# Antibody Fv variants against a bacterial HMA domain-containing protein

Target, a bacterial HMA domain-containing protein: MHTTQRLTIPIDGLGCGGALRAEGVLSRLPGVIRAYVNPATEMGYVEYDPGQFDLSHLRSALARAGFEAGPPSIR

Starting Fv, numbered sequentially along each chain: VH: QVQLVQSGAEVKKPGSSVKVSCKASGYTSNYDLVNWVRQAPGQGLEWMGWIIPYYGKTYYNPKFKGRVTITADKSTSTAYMELSSLRSEDTAVYYCAREYGLPALEYWGQGTTVTVSS VL: DIVMTQSPDSLAVSLGERATINCRSSQSFSSSSSSNVLEWYQQKPGQPPKLLIYKASTRASGVPDRFSGSGSGTDFTLTISSLQAEDVAVYYCFHSASDLFTFGGGTKVEIK

The predicted pose of the binder on its target:
């Protein structure tokens, strides 16, 4: 895919090791190319293929893993 | 295209304060980290601190703790860095640098020269 | 506190030859591959820094493919595979994976 888009999302409920778990959740979503979660800023970063990525699944995937997500900011 | 425009050069006396502004234009988010970085003449880059404008959450390099205050005005997409109790060693170019959806400082302001002399 | 040590402090390389810049952190960044958030910035005289590489090995948009980043843990490398005249600059590594963000001391690259 040639087209990538990017978003940031604030993630609550990280705790010890939570940044790695949240990052794993994001990385496994269809269409995600790269994901990173910073434990200090509590910000998630997702680069994705908009043809494959379903934004509506983002928040629910994090919620199922025990995290609360704020509104995503898309670029 | 995002652009960061900083306020103009300043000449200050020791013991005073300076406040540098950094205005973003283009499509930005109040969740994007804004960083302040300085560079003394002939020296390397030195990170001063960051802010997440939406939350007002900040973190400062301990070297500057107590002298630096970073703020943001979300309505104008403008961040500010104020450095107090200026010393001659604070003479530097001050940059703002902003994330734009990547975990990296993708956009940089033009720099603001602050000269502290008696 | 994390200290980022760059080597060498300066480097002279013939046009078209390879330039190699190292960055070492005082602590490991990684308990997983995704926690290796290390960036490389290029700064030419009189200009602000420019992002080259993020997450250790991903080139930023518009960066020529002669620039590559590698490494993980404590040891990271920026490579310019075929030095061009416009690559004369100071290069900085930058750590942003913790709450205290830190630049390396810089490496000045010159043409031999």
């Amino acid at each position: 895919m040639h087209t990538t888009q990017r978003l940031t999302i604030p993630i609550d409920g990280l705790g010890c090791g939570g940044a790695l778990r949240a990052e794993g959740v994001l990385s496994r979503l269809p269409g995600v190319i790269r994901a990173y979660v910073n434990p200090a800023t509590e910000m998630g970063y997702v680069e994705y293929d908009p043809g494959q990525f379903d934004l509506s699944h983002l928040r629910s995937a994090l919620a199922r893993a025990g995290f609360e997500a704020g509104p995503p900011s898309i670029r | 295209q995002v652009q960061l425009v900083q306020s103009g050069a300043e000449v200050k006396k020791p013991g005073s304060s300076v406040k540098v502004s950094c205005k973003a234009s283009g499509y930005t988010s109040n969740y994007d980290l804004v960083n302040w970085v300085r560079q003394a003449p002939g020296q390397g880059l030195e990170w001063m601190g960051w802010i997440i404008p939406y939350y007002g959450k900040t973190y400062y390099n301990p070297k500057f703790k107590g002298r630096v205050t970073i703020t943001a005005d979300k309505s104008t997409s403008t961040a500010y860095m104020e450095l107090s109790s200026l010393r001659s060693e604070d003479t530097a170019v001050y940059y703002c640098a902003r994330e734009y959806g990547l975990p990296a400082l993708e956009y940089w302001g033009q720099g603001t020269t602050v000269t502290v002399s008696s | 506190d994390i200290v980022m040590t760059q080597s060498p402090d300066s480097l002279a390389v013939s046009l078209g030859e390879r330039a190699t810049i190292n960055c070492r952190s005082s602590q490991s960044f990684s308990s997983s591959s995704s926690s290796n958030v290390l960036e490389w910035y290029q700064q030419k005289p009189g200009q602000p820094p420019k992002l080259l590489i993020y997450k250790a090995s991903t080139r930023a948009s518009g960066v020529p493919d002669r620039f590559s980043g590698s490494g993980s843990g404590t040891d990271f490398t920026l490579t310019i595979s075929s030095l061009q005249a416009e690559d004369v600059a100071v290069y900085y590594c930058f750590h942003s994976a913790s709450d205290l963000f830190t630049f390396g001391g810089g490496t000045k690259v010159e043409i031999k």

None of these binders has been made or assayed, so every structure and binding effect is a prediction.

## Charged residues on the target's strands

The first variant carries H:Asp32→Thr in CDR-H1 (H: and L: mark the binder's heavy and light chains; target residues have no prefix). The aspartate forms a salt bridge with Arg75. Predicted affinity falls sharply, and the starting Fv remains the working design. No reliable binding mode emerges, probably because a neutral threonine cannot replace the charge pairing.

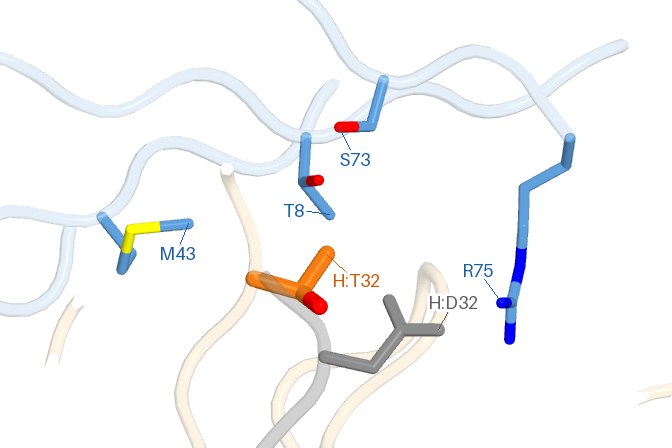
H:Asp32→Thr near Thr8, Met43, Ser73 and Arg75, with the old side chain gray, the new one orange and target residues blue. Dashes in these pictures mark polar contacts in a single prediction; the text goes by what most predictions agree on, which may be fewer bonds.

L:Tyr54→His alters a framework residue that lies against Glu47 and hydrogen-bonds to it. The swap is predicted to be harmful and is set aside. The complex becomes too uncertain to read contacts from, though the shorter histidine may lack the reach to serve Glu47.

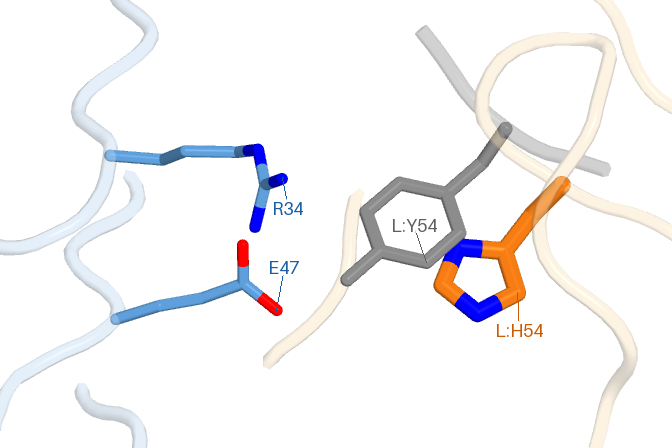
L:Tyr54→His with Arg34 and Glu47.

H:Tyr100→Val in CDR-H3 comes together with L:Ser34→Asn in CDR-L1. The tyrosine rests on Arg75 while its backbone hydrogen-bonds to Arg6, and the serine hydrogen-bonds to Glu23 in the target's helix. The modelled interface deteriorates severely, so neither swap is kept. The Fv finds no dependable placement. Loss of the ring against Arg75 is a plausible cause, but the two effects cannot be separated.

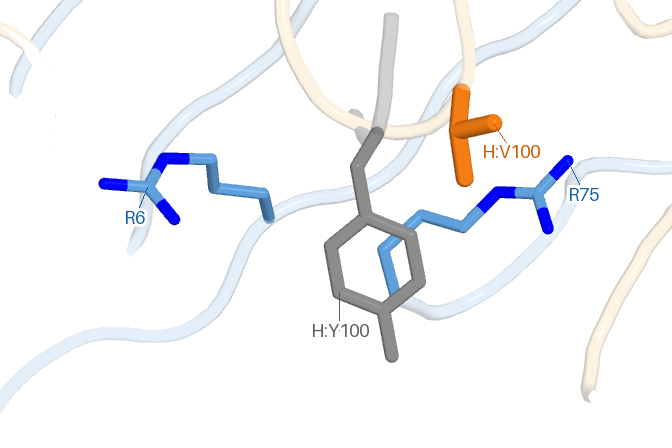
H:Tyr100→Val with Arg6 and Arg75.

Another variant combines H:Ser29→Val, at a CDR-H1 residue hydrogen-bonded to Ser73, with H:Leu102→Arg, at a CDR-H3 residue lying against Arg6 and Glu47. Predicted affinity falls and the pair is dropped. The valine makes no consistent contact, and the arginine brings its positive charge up against Arg6. Meanwhile L:Tyr54 loses Glu47, and H:Tyr31 trades contact with Pro10 for Ser73. Charge repulsion and the missing hydrogen bonds could each contribute.

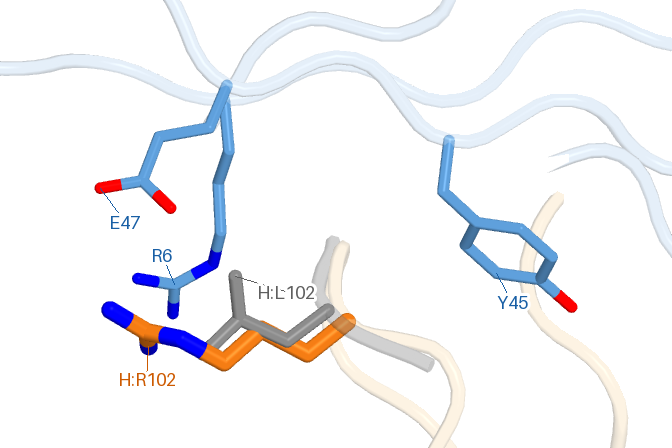
H:Leu102→Arg with Arg6, Tyr45 and Glu47.

H:Asp32→Ser places a small hydroxyl side chain at the position that pairs with Arg75. It is predicted to be very harmful, leaving the working design unchanged. As with threonine, the binding mode is unresolved. Since serine is unbranched, the absent negative charge is a likelier explanation than crowding.

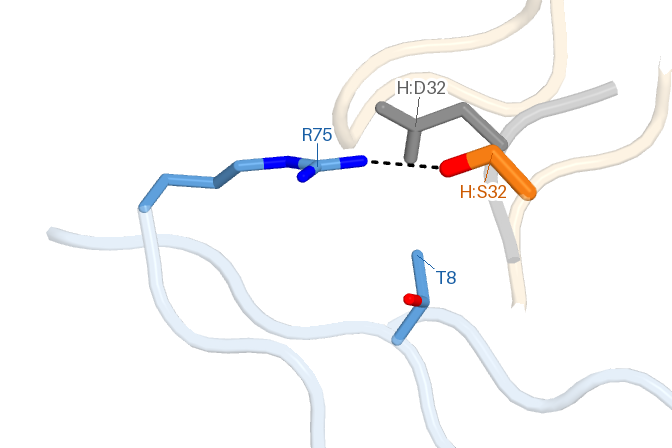
H:Asp32→Ser with Thr8 and Arg75.

## The surfaces around Met43 and Arg34

H:Tyr31→Asp replaces a CDR-H1 ring that covers Pro10, Met43 and Pro71. The modelled interface improves, and this variant becomes the working design. The aspartate keeps contact with Met43 and meets Ser73, giving up both prolines. A small acidic group may suit this polar edge near Arg75 better than a bulky ring, although it forms no salt bridge.

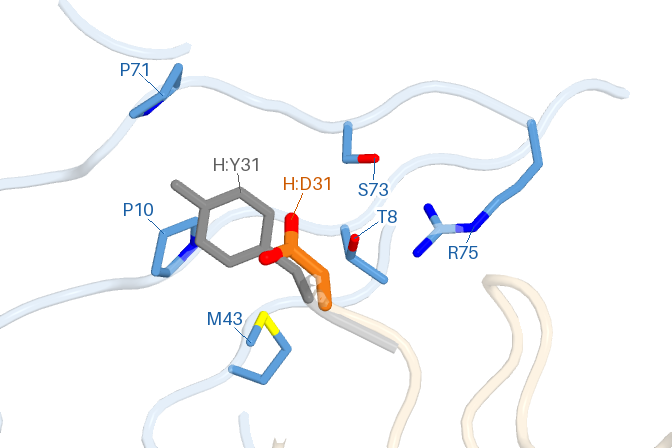
H:Tyr31→Asp among Thr8, Pro10, Met43, Pro71, Ser73 and Arg75.

In CDR-H2, H:Ile52→Leu shifts the branch point of a side chain touching Thr41 and Met43. Predicted affinity rises, and the leucine is carried forward. It touches the same two residues, while H:Lys57 loses its hydrogen bond to the Ala40 backbone. The contacts do not explain the gain, which may reflect a subtly better hydrophobic fit.

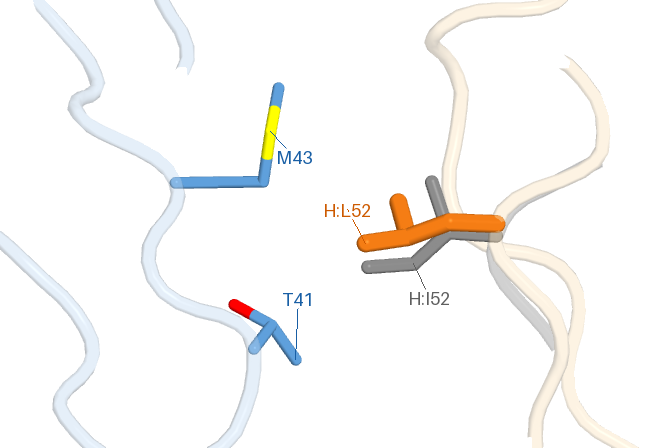
H:Ile52→Leu with Thr41 and Met43.

L:Thr58→Ala shortens a CDR-L2 residue that sits against Arg34 in the working design. This is predicted to be harmful, so the threonine stays. Alanine only grazes the arginine, and across the interface H:Ser29 loses its hydrogen bond to Ser73. The threonine's extra bulk probably helps seat this side of the Fv.

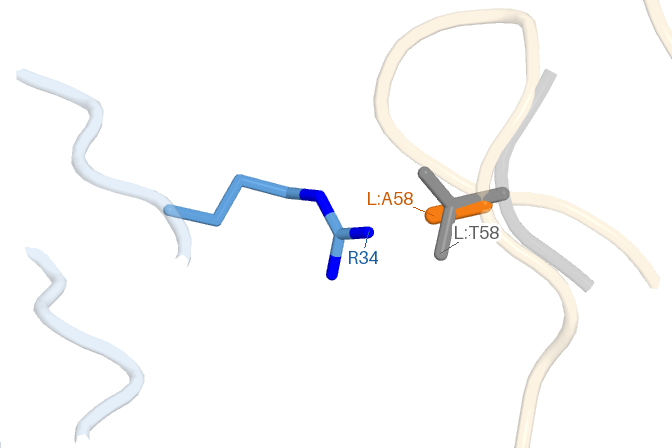
L:Thr58→Ala with Arg34.

## The sheet face and the adjoining helix and loops

H:Pro103→Asp in CDR-H3 is paired with L:Ala97→Phe in CDR-L3. The proline nestles against Tyr36 and Tyr45, and the alanine lightly brushes Tyr36, Asn38 and Pro39. Predicted affinity falls steeply and both swaps are discarded. No trustworthy arrangement of the complex is found. The aspartate may put a charge on an aromatic patch that prefers a nonpolar partner, or the phenylalanine may be too large for its space.

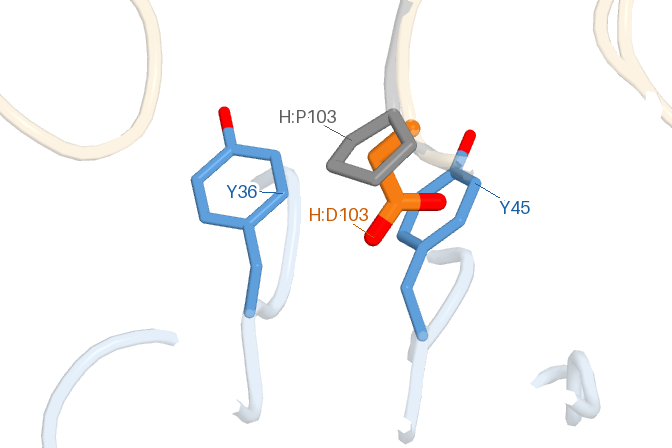
H:Pro103→Asp with Tyr36 and Tyr45, the variant laid onto the earlier design's pose.

H:Asp32→Arg reverses the charge on the binder's side of the Arg75 salt bridge. The modelled interface deteriorates badly, and the aspartate is retained. Once more the Fv cannot be placed with any certainty. Arginine would be expected to repel Arg75, and together with the threonine and serine results this points to a need for negative charge here.

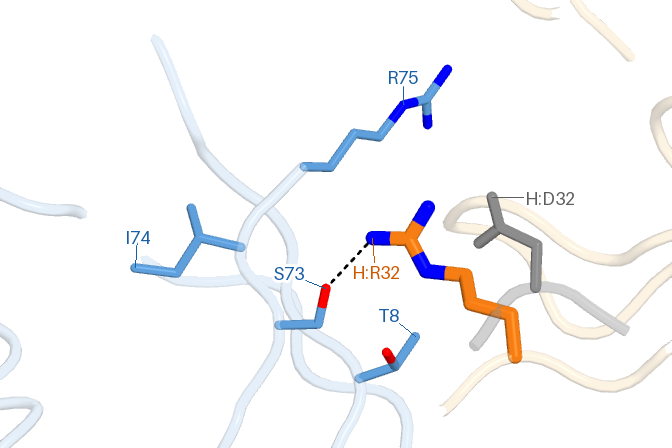
H:Asp32→Arg with Thr8, Ser73, Ile74 and Arg75.

L:Ser33→Asn lengthens a CDR-L1 residue in marginal contact with Leu20 and Glu23 on the helix. The swap is predicted to be harmless but brings no clear benefit, and it is not adopted. The asparagine hydrogen-bonds to Glu23, and H:Lys57 regains its bond to the Ala40 backbone. These bonds may gain little because they only replace bonds to water.

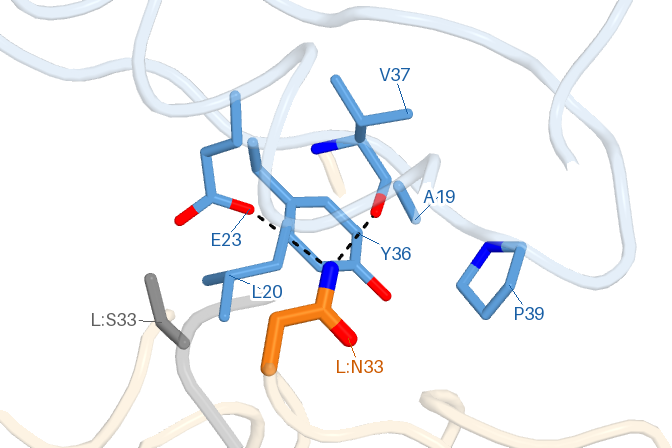
L:Ser33→Asn near Ala19, Leu20, Glu23, Tyr36, Val37 and Pro39.

H:Trp50→Tyr in CDR-H2 accompanies L:Ser31→Glu in CDR-L1. The tryptophan leans on Thr41, and the serine just reaches Leu20. With both swaps, predicted affinity falls, and the working design stands. Tyrosine still contacts Thr41, the glutamate finds no lasting partner, and H:Lys57 loses a salt bridge with Glu42. The smaller ring may support this region less well, or the added acid may be unwelcome near the helix; the variant does not distinguish them.

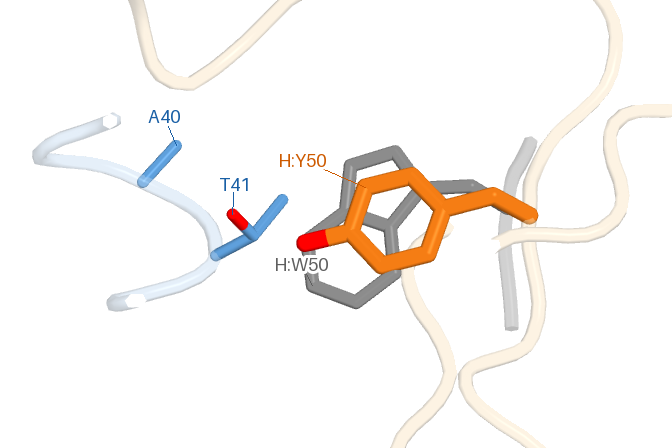
H:Trp50→Tyr with Ala40 and Thr41.

H:Gly101→Phe adds a ring in CDR-H3, where the glycine skims Arg6, Leu7, Thr8, Tyr45 and Arg75. It is predicted to be strongly harmful and is not kept. The model yields no convincing complex. So many light contacts around a glycine suggest that the loop runs close to the strands, with no room for a large side chain.

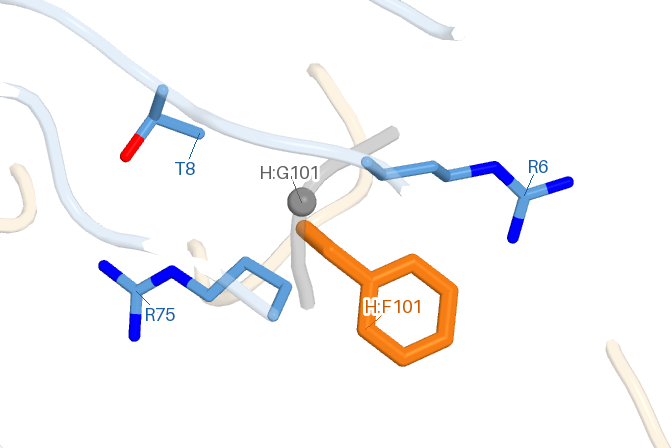
H:Gly101→Phe with Arg6, Thr8 and Arg75.

## The light-chain loops and CDR-H3

Two CDR-L1 swaps come together, L:Ser32→Asp and L:Ser35→Thr. L:Ser32 makes faint contact with Leu20 and Glu23, and L:Ser35 has no regular partner. The modelled interface improves, and both enter the working design. The aspartate lies against Gly17 and hydrogen-bonds to the backbone of Gly17, Gly18 and Ala19, while the threonine stays out of steady contact. In addition, L:Ser33 meets Pro39, and the bonds from L:Ser34 to Glu23 and from H:Lys57 to Ala40 are restored. Backbone NH groups at the start of a helix are natural partners for a carboxylate, which offers a likely explanation, although neither swap is tried alone.

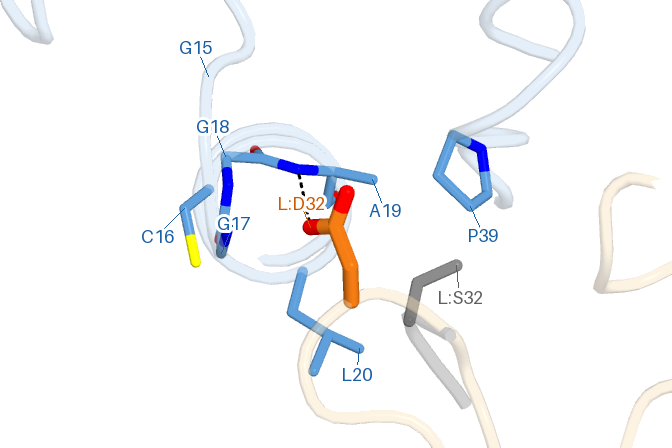
L:Ser32→Asp beside Gly15 to Leu20 and Pro39, with the old binder laid onto the new pose.

H:Tyr100→Lys puts a flexible cation in place of the residue that rests on Arg75 and bonds to Arg6 through its backbone. Predicted affinity falls a long way, so the tyrosine remains. The binding mode is again left undefined. Like valine, lysine offers Arg75 no flat ring, and it also brings positive charge near two arginines.

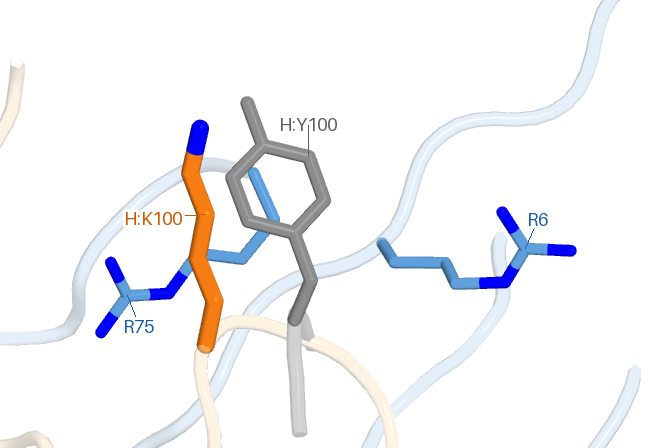
H:Tyr100→Lys with Arg6 and Arg75.

In CDR-L3, L:Asp99→Pro changes a residue that has only glancing contact with Ala40. The modelled interface deteriorates and the swap is left out. Proline touches Ala40 just as lightly, but L:Ser34 loses its hydrogen bond to Glu23. The local contacts give no reason, though a stiffer CDR-L3 might disturb the neighbouring CDR-L1.

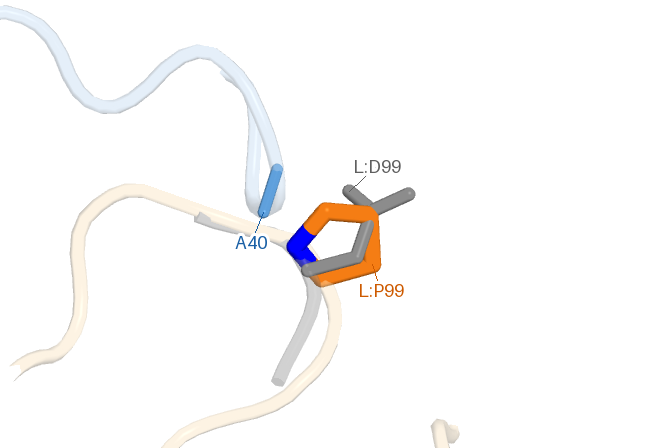
L:Asp99→Pro with Ala40.

H:Tyr100→Trp enlarges the aromatic side chain at the position contacting Arg75 and Arg6. The swap is predicted to be very harmful and is not carried forward. Tryptophan preserves both local contacts, yet H:Ser29 loses its bond to Ser73, L:Asp32 its bond to Gly17, and L:Ser33 its contact with Pro39. The larger ring may nudge the whole Fv out of register. Taken with the valine and lysine variants, this suggests that tyrosine's particular size and shape matter.

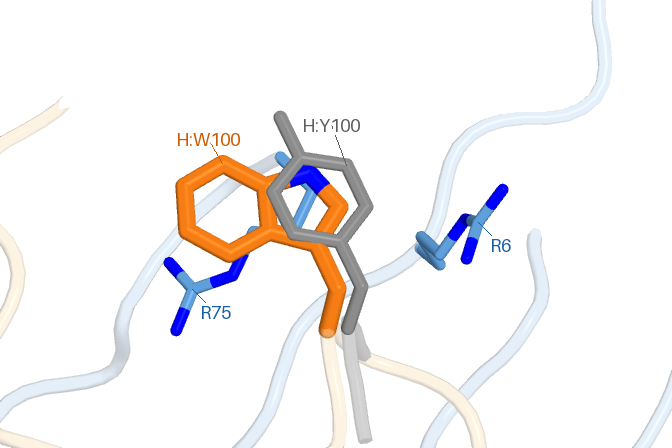
H:Tyr100→Trp with Arg6 and Arg75.

## The complete interface

The best design carries H:Tyr31→Asp, H:Ile52→Leu, L:Ser32→Asp and L:Ser35→Thr. Its predicted affinity is far above that of the starting Fv, and its interface is modelled with moderate confidence.

Final sequence: VH: QVQLVQSGAEVKKPGSSVKVSCKASGYTSNDDLVNWVRQAPGQGLEWMGWILPYYGKTYYNPKFKGRVTITADKSTSTAYMELSSLRSEDTAVYYCAREYGLPALEYWGQGTTVTVSS VL: DIVMTQSPDSLAVSLGERATINCRSSQSFSSDSSTNVLEWYQQKPGQPPKLLIYKASTRASGVPDRFSGSGSGTDFTLTISSLQAEDVAVYYCFHSASDLFTFGGGTKVEIK

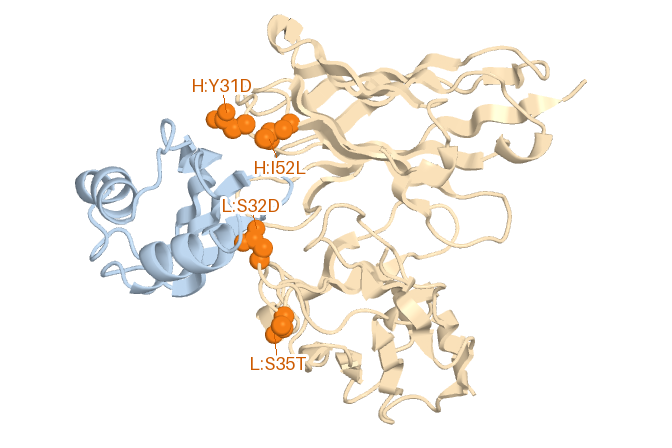
The whole final complex, with the target pale blue, the binder pale orange and side chains that differ from the start as orange spheres.

The predictions favor a binder that meets the target's two strand arginines with acids: H:Asp32 at Arg75, where every replacement tried is very harmful, and H:Glu106 at Arg6, which is never varied. In CDR-H3 they favor tyrosine at H:100 against Arg75 and glycine at H:101 close to the strands. Nonpolar H:Leu102 and H:Pro103 also appear worth keeping, the proline against Tyr36 and Tyr45, though both are changed only in paired variants.

Around this core, the models prefer a small acid at H:31, which hydrogen-bonds to Ser73 in the final design, and leucine at H:52 against Met43. On the light chain they prefer tyrosine at L:54 for Glu47 and threonine at L:58 for Arg34. Aspartate at L:32, introduced alongside L:Thr35, appears well suited to the backbone at the start of the helix.

The predictions argue against positive charge near Arg6 or Arg75, added bulk at H:100 or H:101, and proline at L:99. They also caution against judging a swap by its own contacts, since a side chain can keep every local partner while the modelled interface weakens elsewhere.